Designing a minibinder against a Rieske domain-containing protein

The target is a Rieske domain-containing protein from a Planctomycetota bacterium.

Target sequence: MAQEVLRVRLADHPQLARPGGAVALKGPGVVLVRGKNKGTLRAFSNVCPHKPKKGRVKVYGEDCQLRCPVHDWTWGRKGQPKGKQAKKPLRELRLVERGGEALIELG

Starting binder sequence: SMSKKEAFAFLNRMKAKAKKGKITEKEFDRVVDVFLANGENENMMPIVHDISVLYEKQQRRAAGLPTDF

Structure prediction before any mutation:
């Protein structure tokens, strides 16, 4: 089951229509992020690279900050580490956007 | 009704076309349709993803936008 493809209807997550929007999908373990200026949709594993057993990336606030609350690591819209604490990027997942749907490779 | 072998051949042709910046929207739609018709085959996903990235770069070049997104 390592190579499951998740299909996400973008209409179910209206924050992804907005520049910089993001949503955490806890069930499949994915964070979806819309770029601020260029609109590219990206997918990441929600597993925090610092504490993979306990740490899960969540989305906070109106600016959709990507943060793991265990040690407050944060990331930018491309999964790059932000601030003084974060040292490792998020694991990016392959995503194909077509029309109102995102196809995401899990695993 | 395309066989799996024919589907891979089609996807590889579209990837070569995408590398040249020549993919149309209709061709990209067909790429995704072929992928879905083959049950989101895990060996097709890397090819389809590469095409999607190249297609987005093509669209950005046409719009005068940076392609290092």
């Amino acid at each position: 089951m390592a190579q499951e493809v998740l299909r996400v209807r973008l209409a179910d997550h209206p924050q992804l229509a907005r520049p910089g929007g993001a949503v955490a999908l806890k069930g499949p373990g994915v964070v979806l992020v819309r770029g601020k200026n260029k609109g590219t949709l990206r997918a990441f594993s929600n597993v925090c690279p610092h504490k993979p057993k306990k740490g899960r990336v969540k989305v906070y606030g109106e600016d959709c900050q990507l943060r793991c609350p265990v040690h407050d690591w944060t990331w930018g819209r491309k999964g790059q580490p932000k601030g003084k604490q974060a040292k490792k990027p998020l694991r990016e997942l392959r995503l194909v956007e077509r029309g109102g749907e995102a196809l995401i490779e899990l695993g | 009704s395309m066989s799996k072998k024919e589907a891979f051949a089609f996807l590889n042709r579209m990837k070569a076309k995408a590398k040249k910046g020549k993919i149309t929207e209709k061709e990209f739609d067909r790429v995704v349709d072929v992928f879905l018709a083959n049950g989101e085959n895990e060996n097709m996903m890397p090819i389809v993803h590469d095409i999607s990235v190249l297609y987005e770069k093509q669209q950005r070049r046409a719009a005068g936008l940076p392609t290092d997104f």

All structures here are computer models of target and binder together, so the binding outcomes are predicted rather than measured.

The first step pairs V32Y with P46W, giving a far poorer predicted binder than the starting design, our initial baseline. The binder's Val32 rests against target Arg98, and its Pro46 against target Arg94. With aromatics at both sites, no reliable complex emerges. Crowding is plausible, though either mutation could be responsible.

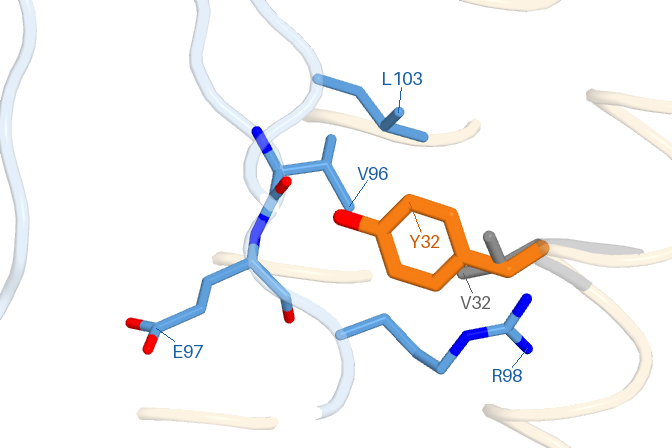
V32Y overlaid on the baseline pose near target Val96, Arg98 and Leu103, with the old side chain gray, the new one orange and target residues blue. Only one of the repeated predictions is pictured each time, with dashes for its possible hydrogen bonds; the description keeps to bonds found in a majority of the models.

M45F leaves predicted binding essentially unchanged. Met45, in the binder's third helix, touches target Arg94 and Glu105, and the ring additionally reaches Val5, Val96, Leu103 and Ile104. However, binder Leu36 loses contact with Leu103, which may offset the gain. The baseline keeps its methionine.

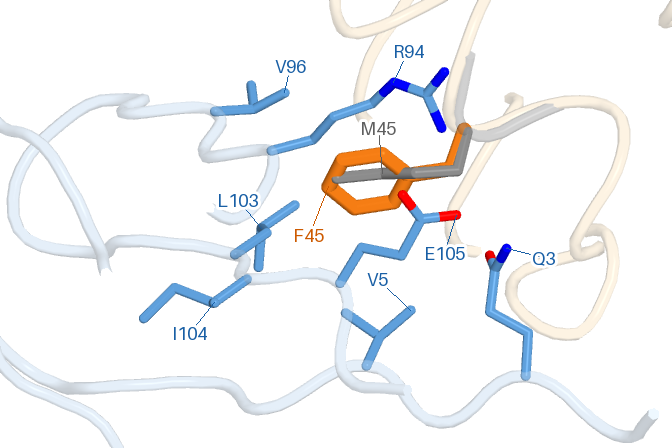
M45F with target Val5, Arg94, Val96, Leu103 and Glu105.

With L36F, the modelled interaction gets much weaker. Leu36, in the binder's second helix, lies against target Arg7 and Leu103, and the variant has no dependable placement. A rigid ring may fit this space less well than a branched aliphatic side chain.

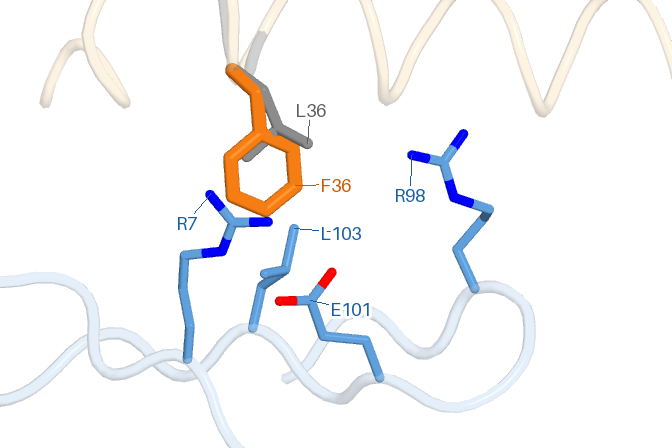
L36F superimposed on the baseline pose, beside target Arg7 and Leu103.

F28L together with R60G is predicted to weaken binding sharply. Binder Phe28 leans on target Arg98, while binder Arg60 hydrogen-bonds to target Thr40 and the backbone of Lys38. The model cannot place this variant with confidence. Leucine offers less surface, and glycine gives up those side-chain bonds and may loosen the helix, but the effects cannot be separated.

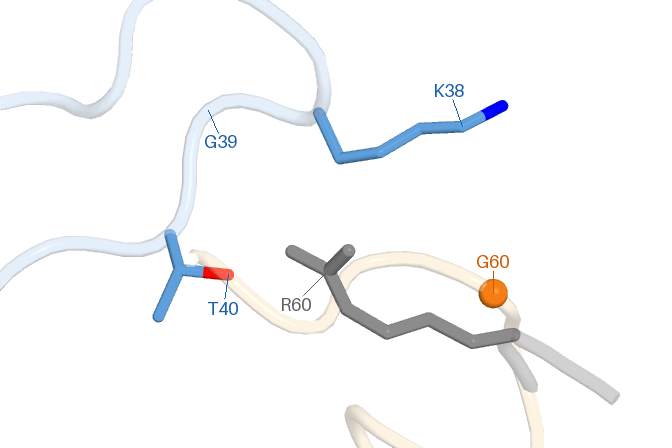
R60G near target Lys38, Gly39 and Thr40.

Combining D29W and D33W makes a much poorer predicted binder. Both aspartates, a turn apart on the binder's second helix, form salt bridges with target Arg98, and position 29 also makes a backbone hydrogen bond with that arginine. No credible complex forms with the tryptophans, probably because they add bulk while removing complementary charge.

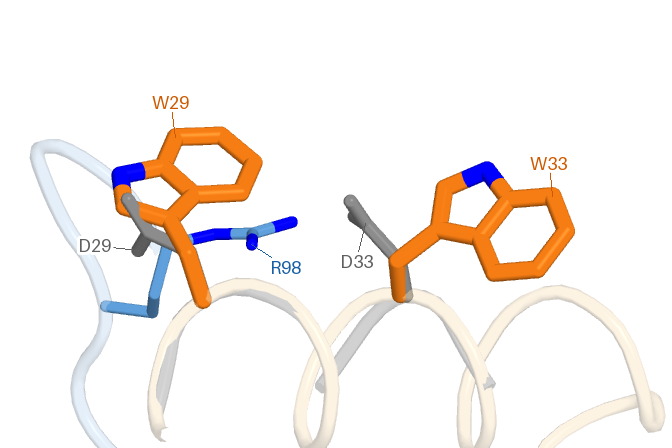
D29W and D33W laid onto the baseline pose at target Arg98.

Under F35W and S52R, the modelled interaction weakens greatly. The binder's Phe35 contacts target Leu103 and its Ser52 contacts target Val96, and the variant's position is uncertain. Both replacements are larger, and arginine brings charge toward a nonpolar side chain, so either could disturb the fit.

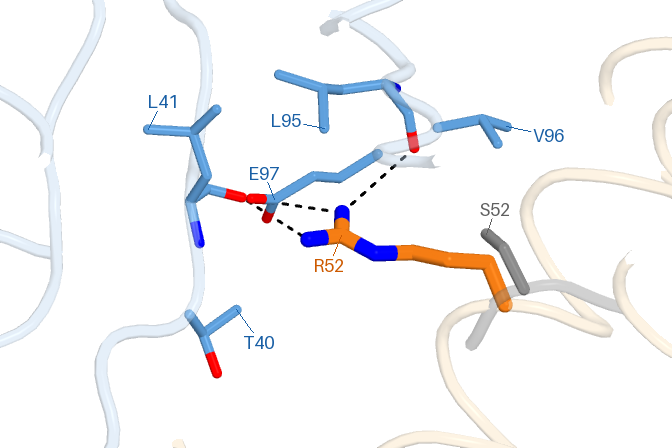
S52R with target Thr40, Leu95, Val96 and Glu97.

H49Y is predicted to strengthen binding and becomes the new baseline. On the binder's third helix, tyrosine lies against target Arg94 and Leu95, just as histidine does. The unchanged partners do not explain the gain, although a larger ring may cover this stretch of the target more fully.

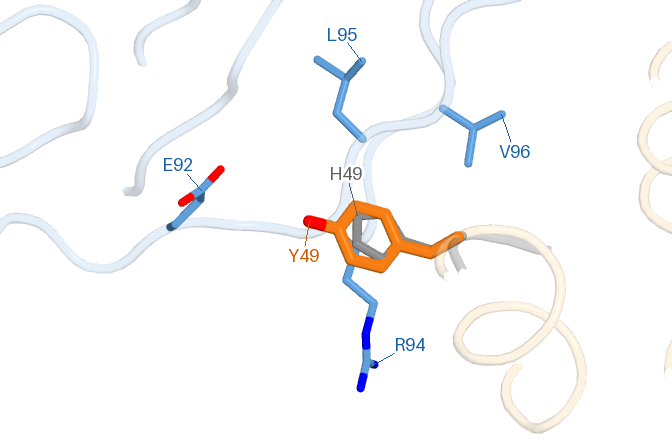
H49Y beside target Arg94, Leu95 and Val96.

R60K makes little difference to predicted binding and is not kept. Lysine preserves the hydrogen bond to target Thr40 but no longer touches Lys38. Elsewhere, binder Glu56 gains contact with Thr40, while binder Glu40, Glu42 and Phe69 lose polar links to target Arg7, Gln3 and Arg42, respectively. Those links appear individually unimportant.

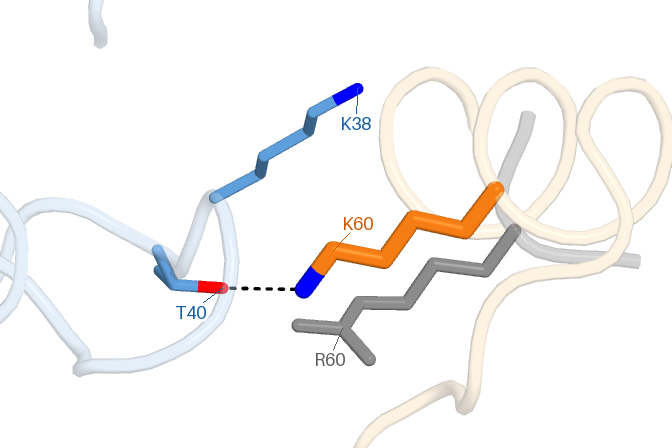
R60K next to target Lys38 and Thr40.

The pair E42H and M45K yields a far poorer predicted binder. Glu42, in a binder loop, hydrogen-bonds to the backbone of target Gln3, and binder Met45 sits against Arg94 and Glu105. The variant finds no convincing binding position. Lysine may be unwelcome beside Arg94 and the nearby hydrophobic residues, though the histidine could contribute.

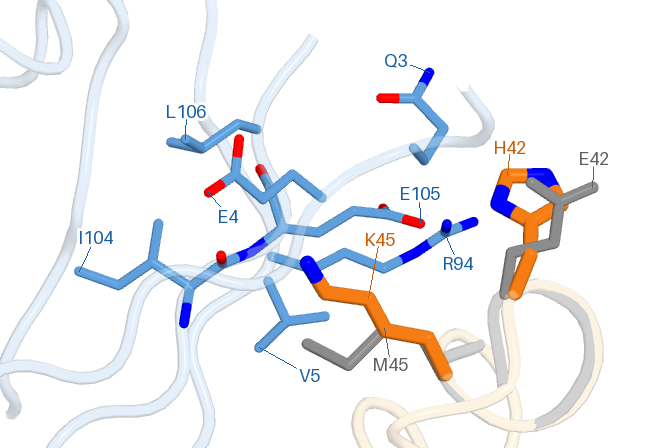
M45K and E42H overlaid on the baseline pose, with target Gln3, Val5, Arg94 and Glu105.

D29E with M45A is also predicted to weaken binding severely, and no trustworthy complex results. Glutamate keeps the charge that pairs with target Arg98 but extends its reach, while alanine removes most of the side chain touching Arg94 and Glu105. Altered salt-bridge geometry, lost packing or both could be the cause.

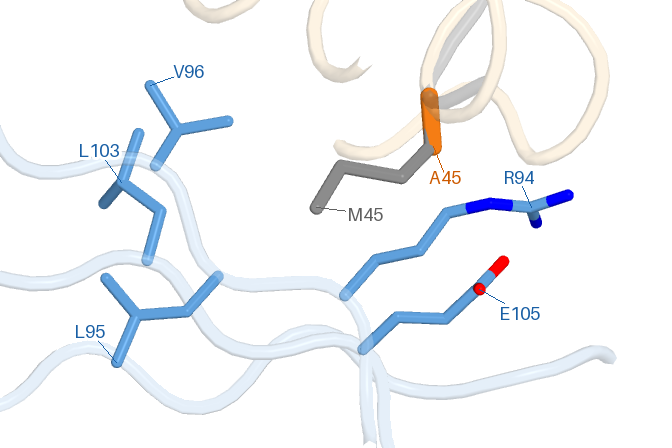
M45A placed on the baseline pose, near target Arg94, Val96, Leu103 and Glu105.

When E40M accompanies M45F, the modelled interaction gets stronger, and both mutations join H49Y in the baseline. The binder's loop residue 40 trades its salt bridge to target Arg7 for packing against it, and still touches Val5. Phe45 extends the methionine's contacts to target Val5, Val96 and Leu103, and binder Phe35 now reaches Val5 too. This suggests a more continuous hydrophobic patch. Since M45F alone was neutral on the starting design, the benefit may come from Met40 or from the combination.

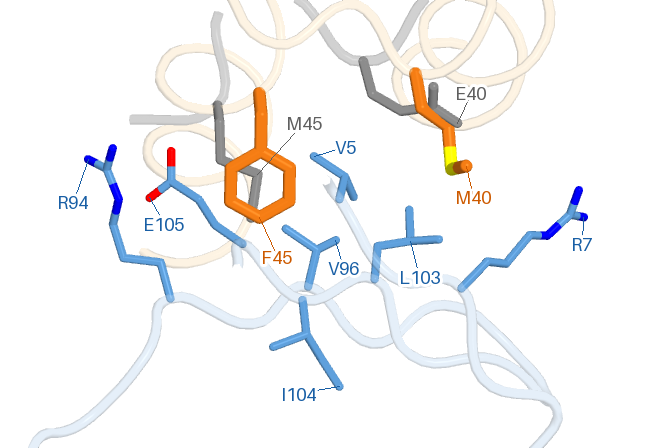
M45F and E40M with target Val5, Arg7, Arg94, Val96 and Leu103.

Introducing D29Y and V32P produces a much poorer predicted binder. Both new residues touch target Arg98 and the backbone hydrogen bond survives, but the salt bridge from position 29 is gone. Binder Phe28 also leaves Arg98, and binder Leu36 leaves Leu103. Proline may distort the second helix, compounding the loss of charge.

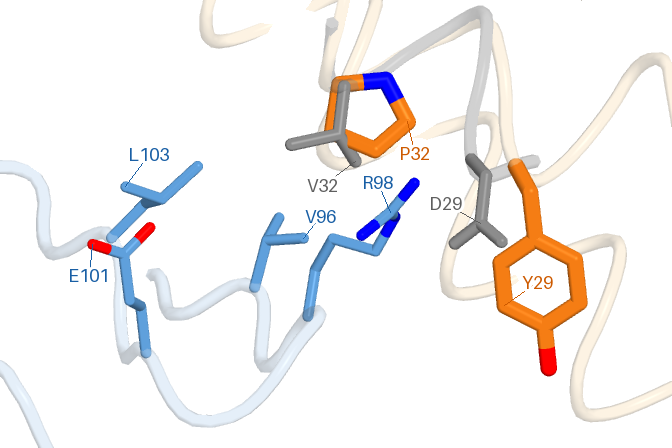
V32P and D29Y beside target Val96, Arg98 and Leu103.

With E42Y and F69L, predicted binding stays about level, so the baseline stands. Binder Glu42 now touches only target Ala2, whereas tyrosine reaches Gln3 and Glu4 and hydrogen-bonds to Glu105 and the Leu106 backbone. The binder's terminal residue 69 only grazes target Thr40 and Arg42 in either form. The new bonds may simply replace bonds to water.

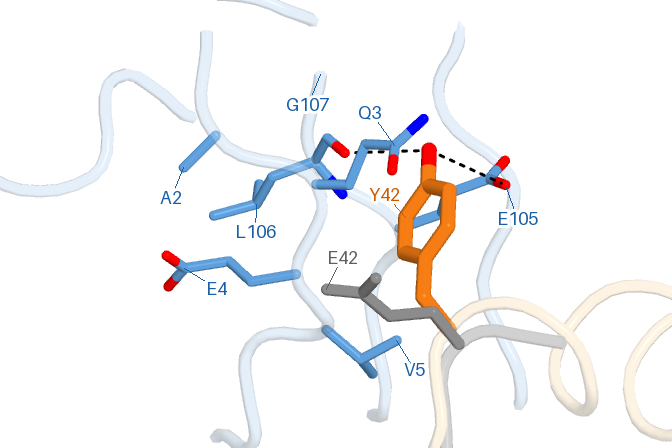
E42Y among target Ala2, Gln3, Glu4, Glu105 and Leu106.

E42S plus E56K has no appreciable effect on the modelled interaction and is not carried forward. Serine keeps the contact with target Ala2, and binder residue 56 hardly meets target Thr40 as either glutamate or lysine. Tolerance of a charge reversal suggests a peripheral site.

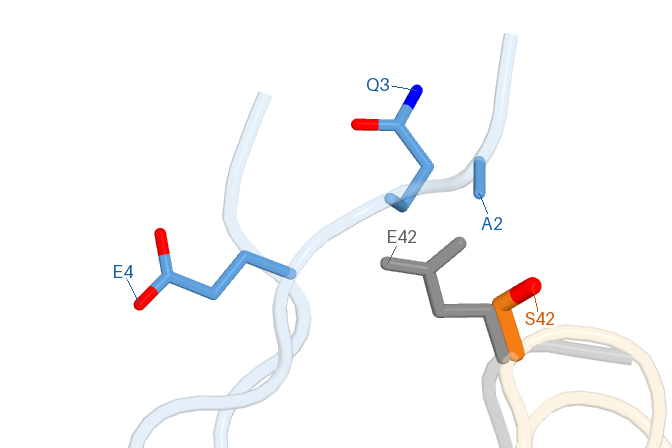
E42S near target Ala2, Gln3 and Glu4.

E42L alone is neither a better nor a poorer predicted binder, and glutamate stays. Leucine exchanges target Ala2 for Gln3 and Glu4. This polar end of the target apparently offers little reward for a hydrophobic side chain.

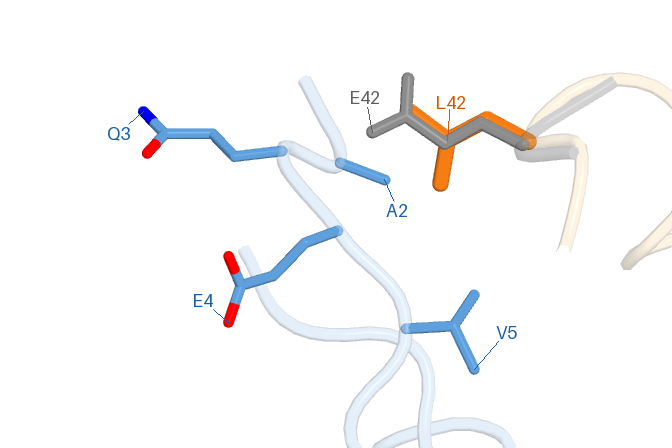
E42L alongside target Ala2, Gln3, Glu4 and Val5.

F45Y combined with F69R is predicted to weaken binding greatly. The binder shifts, leaving Tyr45 on target Arg94 and Leu95, away from Val5, Val96, Leu103 and Glu105. Binder Phe35 slides from Val5 and Leu103 to Val96, binder Phe28 loses Arg98, and Arg69 makes a backbone hydrogen bond with target Lys38. The hydroxyl may be hard to bury in the hydrophobic patch, but the arginine's role is unresolved.

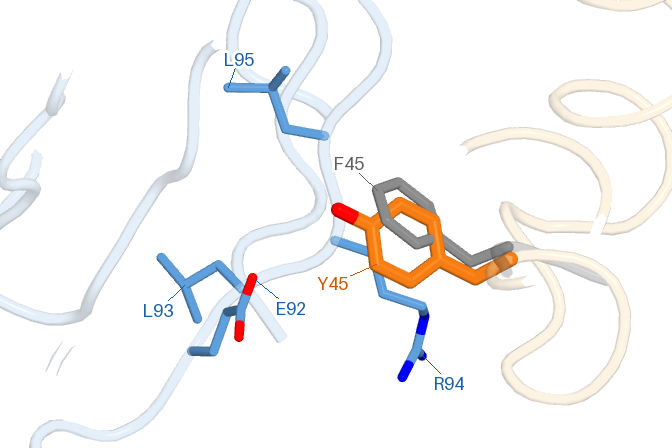
F45Y near target Glu92, Leu93, Arg94 and Leu95, with the old binder laid onto the new pose.

After F45W, the modelled interaction is about as strong as before, and the baseline retains phenylalanine. Tryptophan keeps the same target partners, adds Gln3 and hydrogen-bonds to Glu105, while binder Val48 loses target Val96. The site evidently accommodates a larger ring without rewarding it.

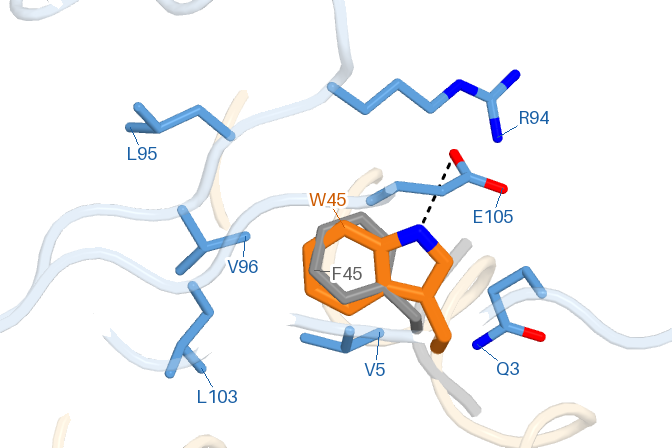
F45W with target Gln3, Val5, Arg94, Val96, Leu103 and Glu105.

L36Y gives a poorer predicted binder. Tyrosine still contacts target Arg7 and Leu103 and adds a hydrogen bond to Glu101, but binder Met40 loses target Val5. As with L36F, a ring here seems to disturb the neighbouring packing, and the extra bond does not compensate.

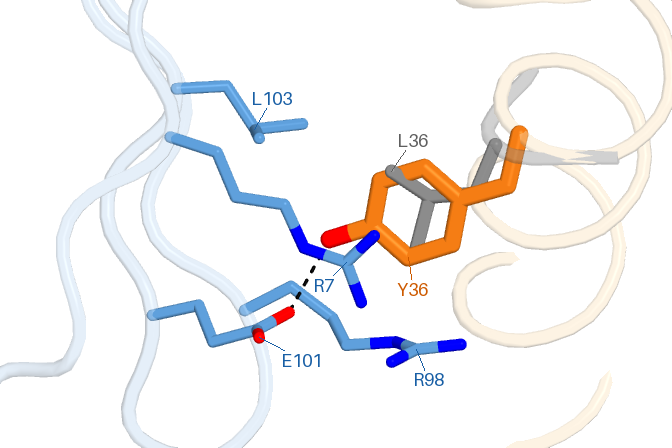
L36Y beside target Arg7, Glu101 and Leu103.

V32S with F69M is predicted to weaken binding drastically, leaving no reliably placed complex. Serine puts a small polar group where binder Val32 rests on target Arg98. Binder Phe69 scarcely reaches the target, so position 32 is the likelier cause, although it is not tested alone.

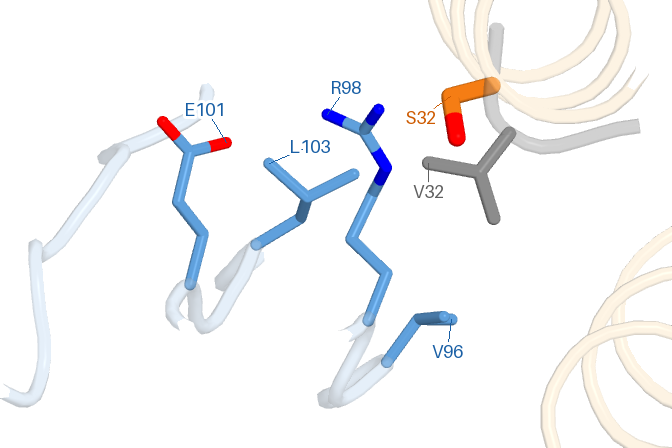
V32S near target Val96, Arg98 and Leu103.

The best design overall carries E40M, M45F and H49Y. It is a far better predicted binder than the start, with a confidently modelled interface.

Final binder sequence: SMSKKEAFAFLNRMKAKAKKGKITEKEFDRVVDVFLANGMNENMFPIVYDISVLYEKQQRRAAGLPTDF

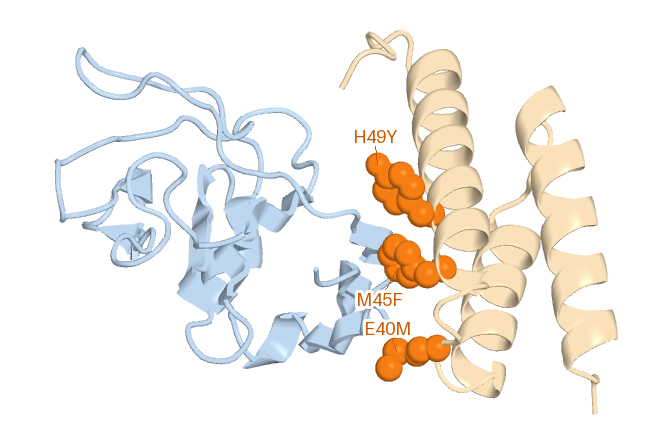
The whole final complex, with the target pale blue, the binder pale orange and the mutated side chains as orange spheres.

For this target, the predictions favor nonpolar coverage of the strand residues Val5, Val96 and Leu103. The binder supplies it with Phe35, Leu36, Met40 and Val48, together with phenylalanine or tryptophan at 45. They also favor tyrosine over histidine at binder position 49, against target Arg94 and Leu95. Target Arg98 appears to want both charge and packing, from the binder's Asp29 and Asp33 and its Phe28 and Val32, although these were only mutated in paired steps. Binder positions 42 and 56 look permissive, and either arginine or lysine at 60 can hydrogen-bond to target Thr40.

The clearest thing the predictions disfavor is an aromatic ring at binder position 36. With less certainty, they argue against altering the residues around target Arg98, placing alanine, lysine or tyrosine at binder position 45, and enlarging binder residues 35, 46 or 52. Extra hydrogen bonds at the rim bring no evident predicted gain.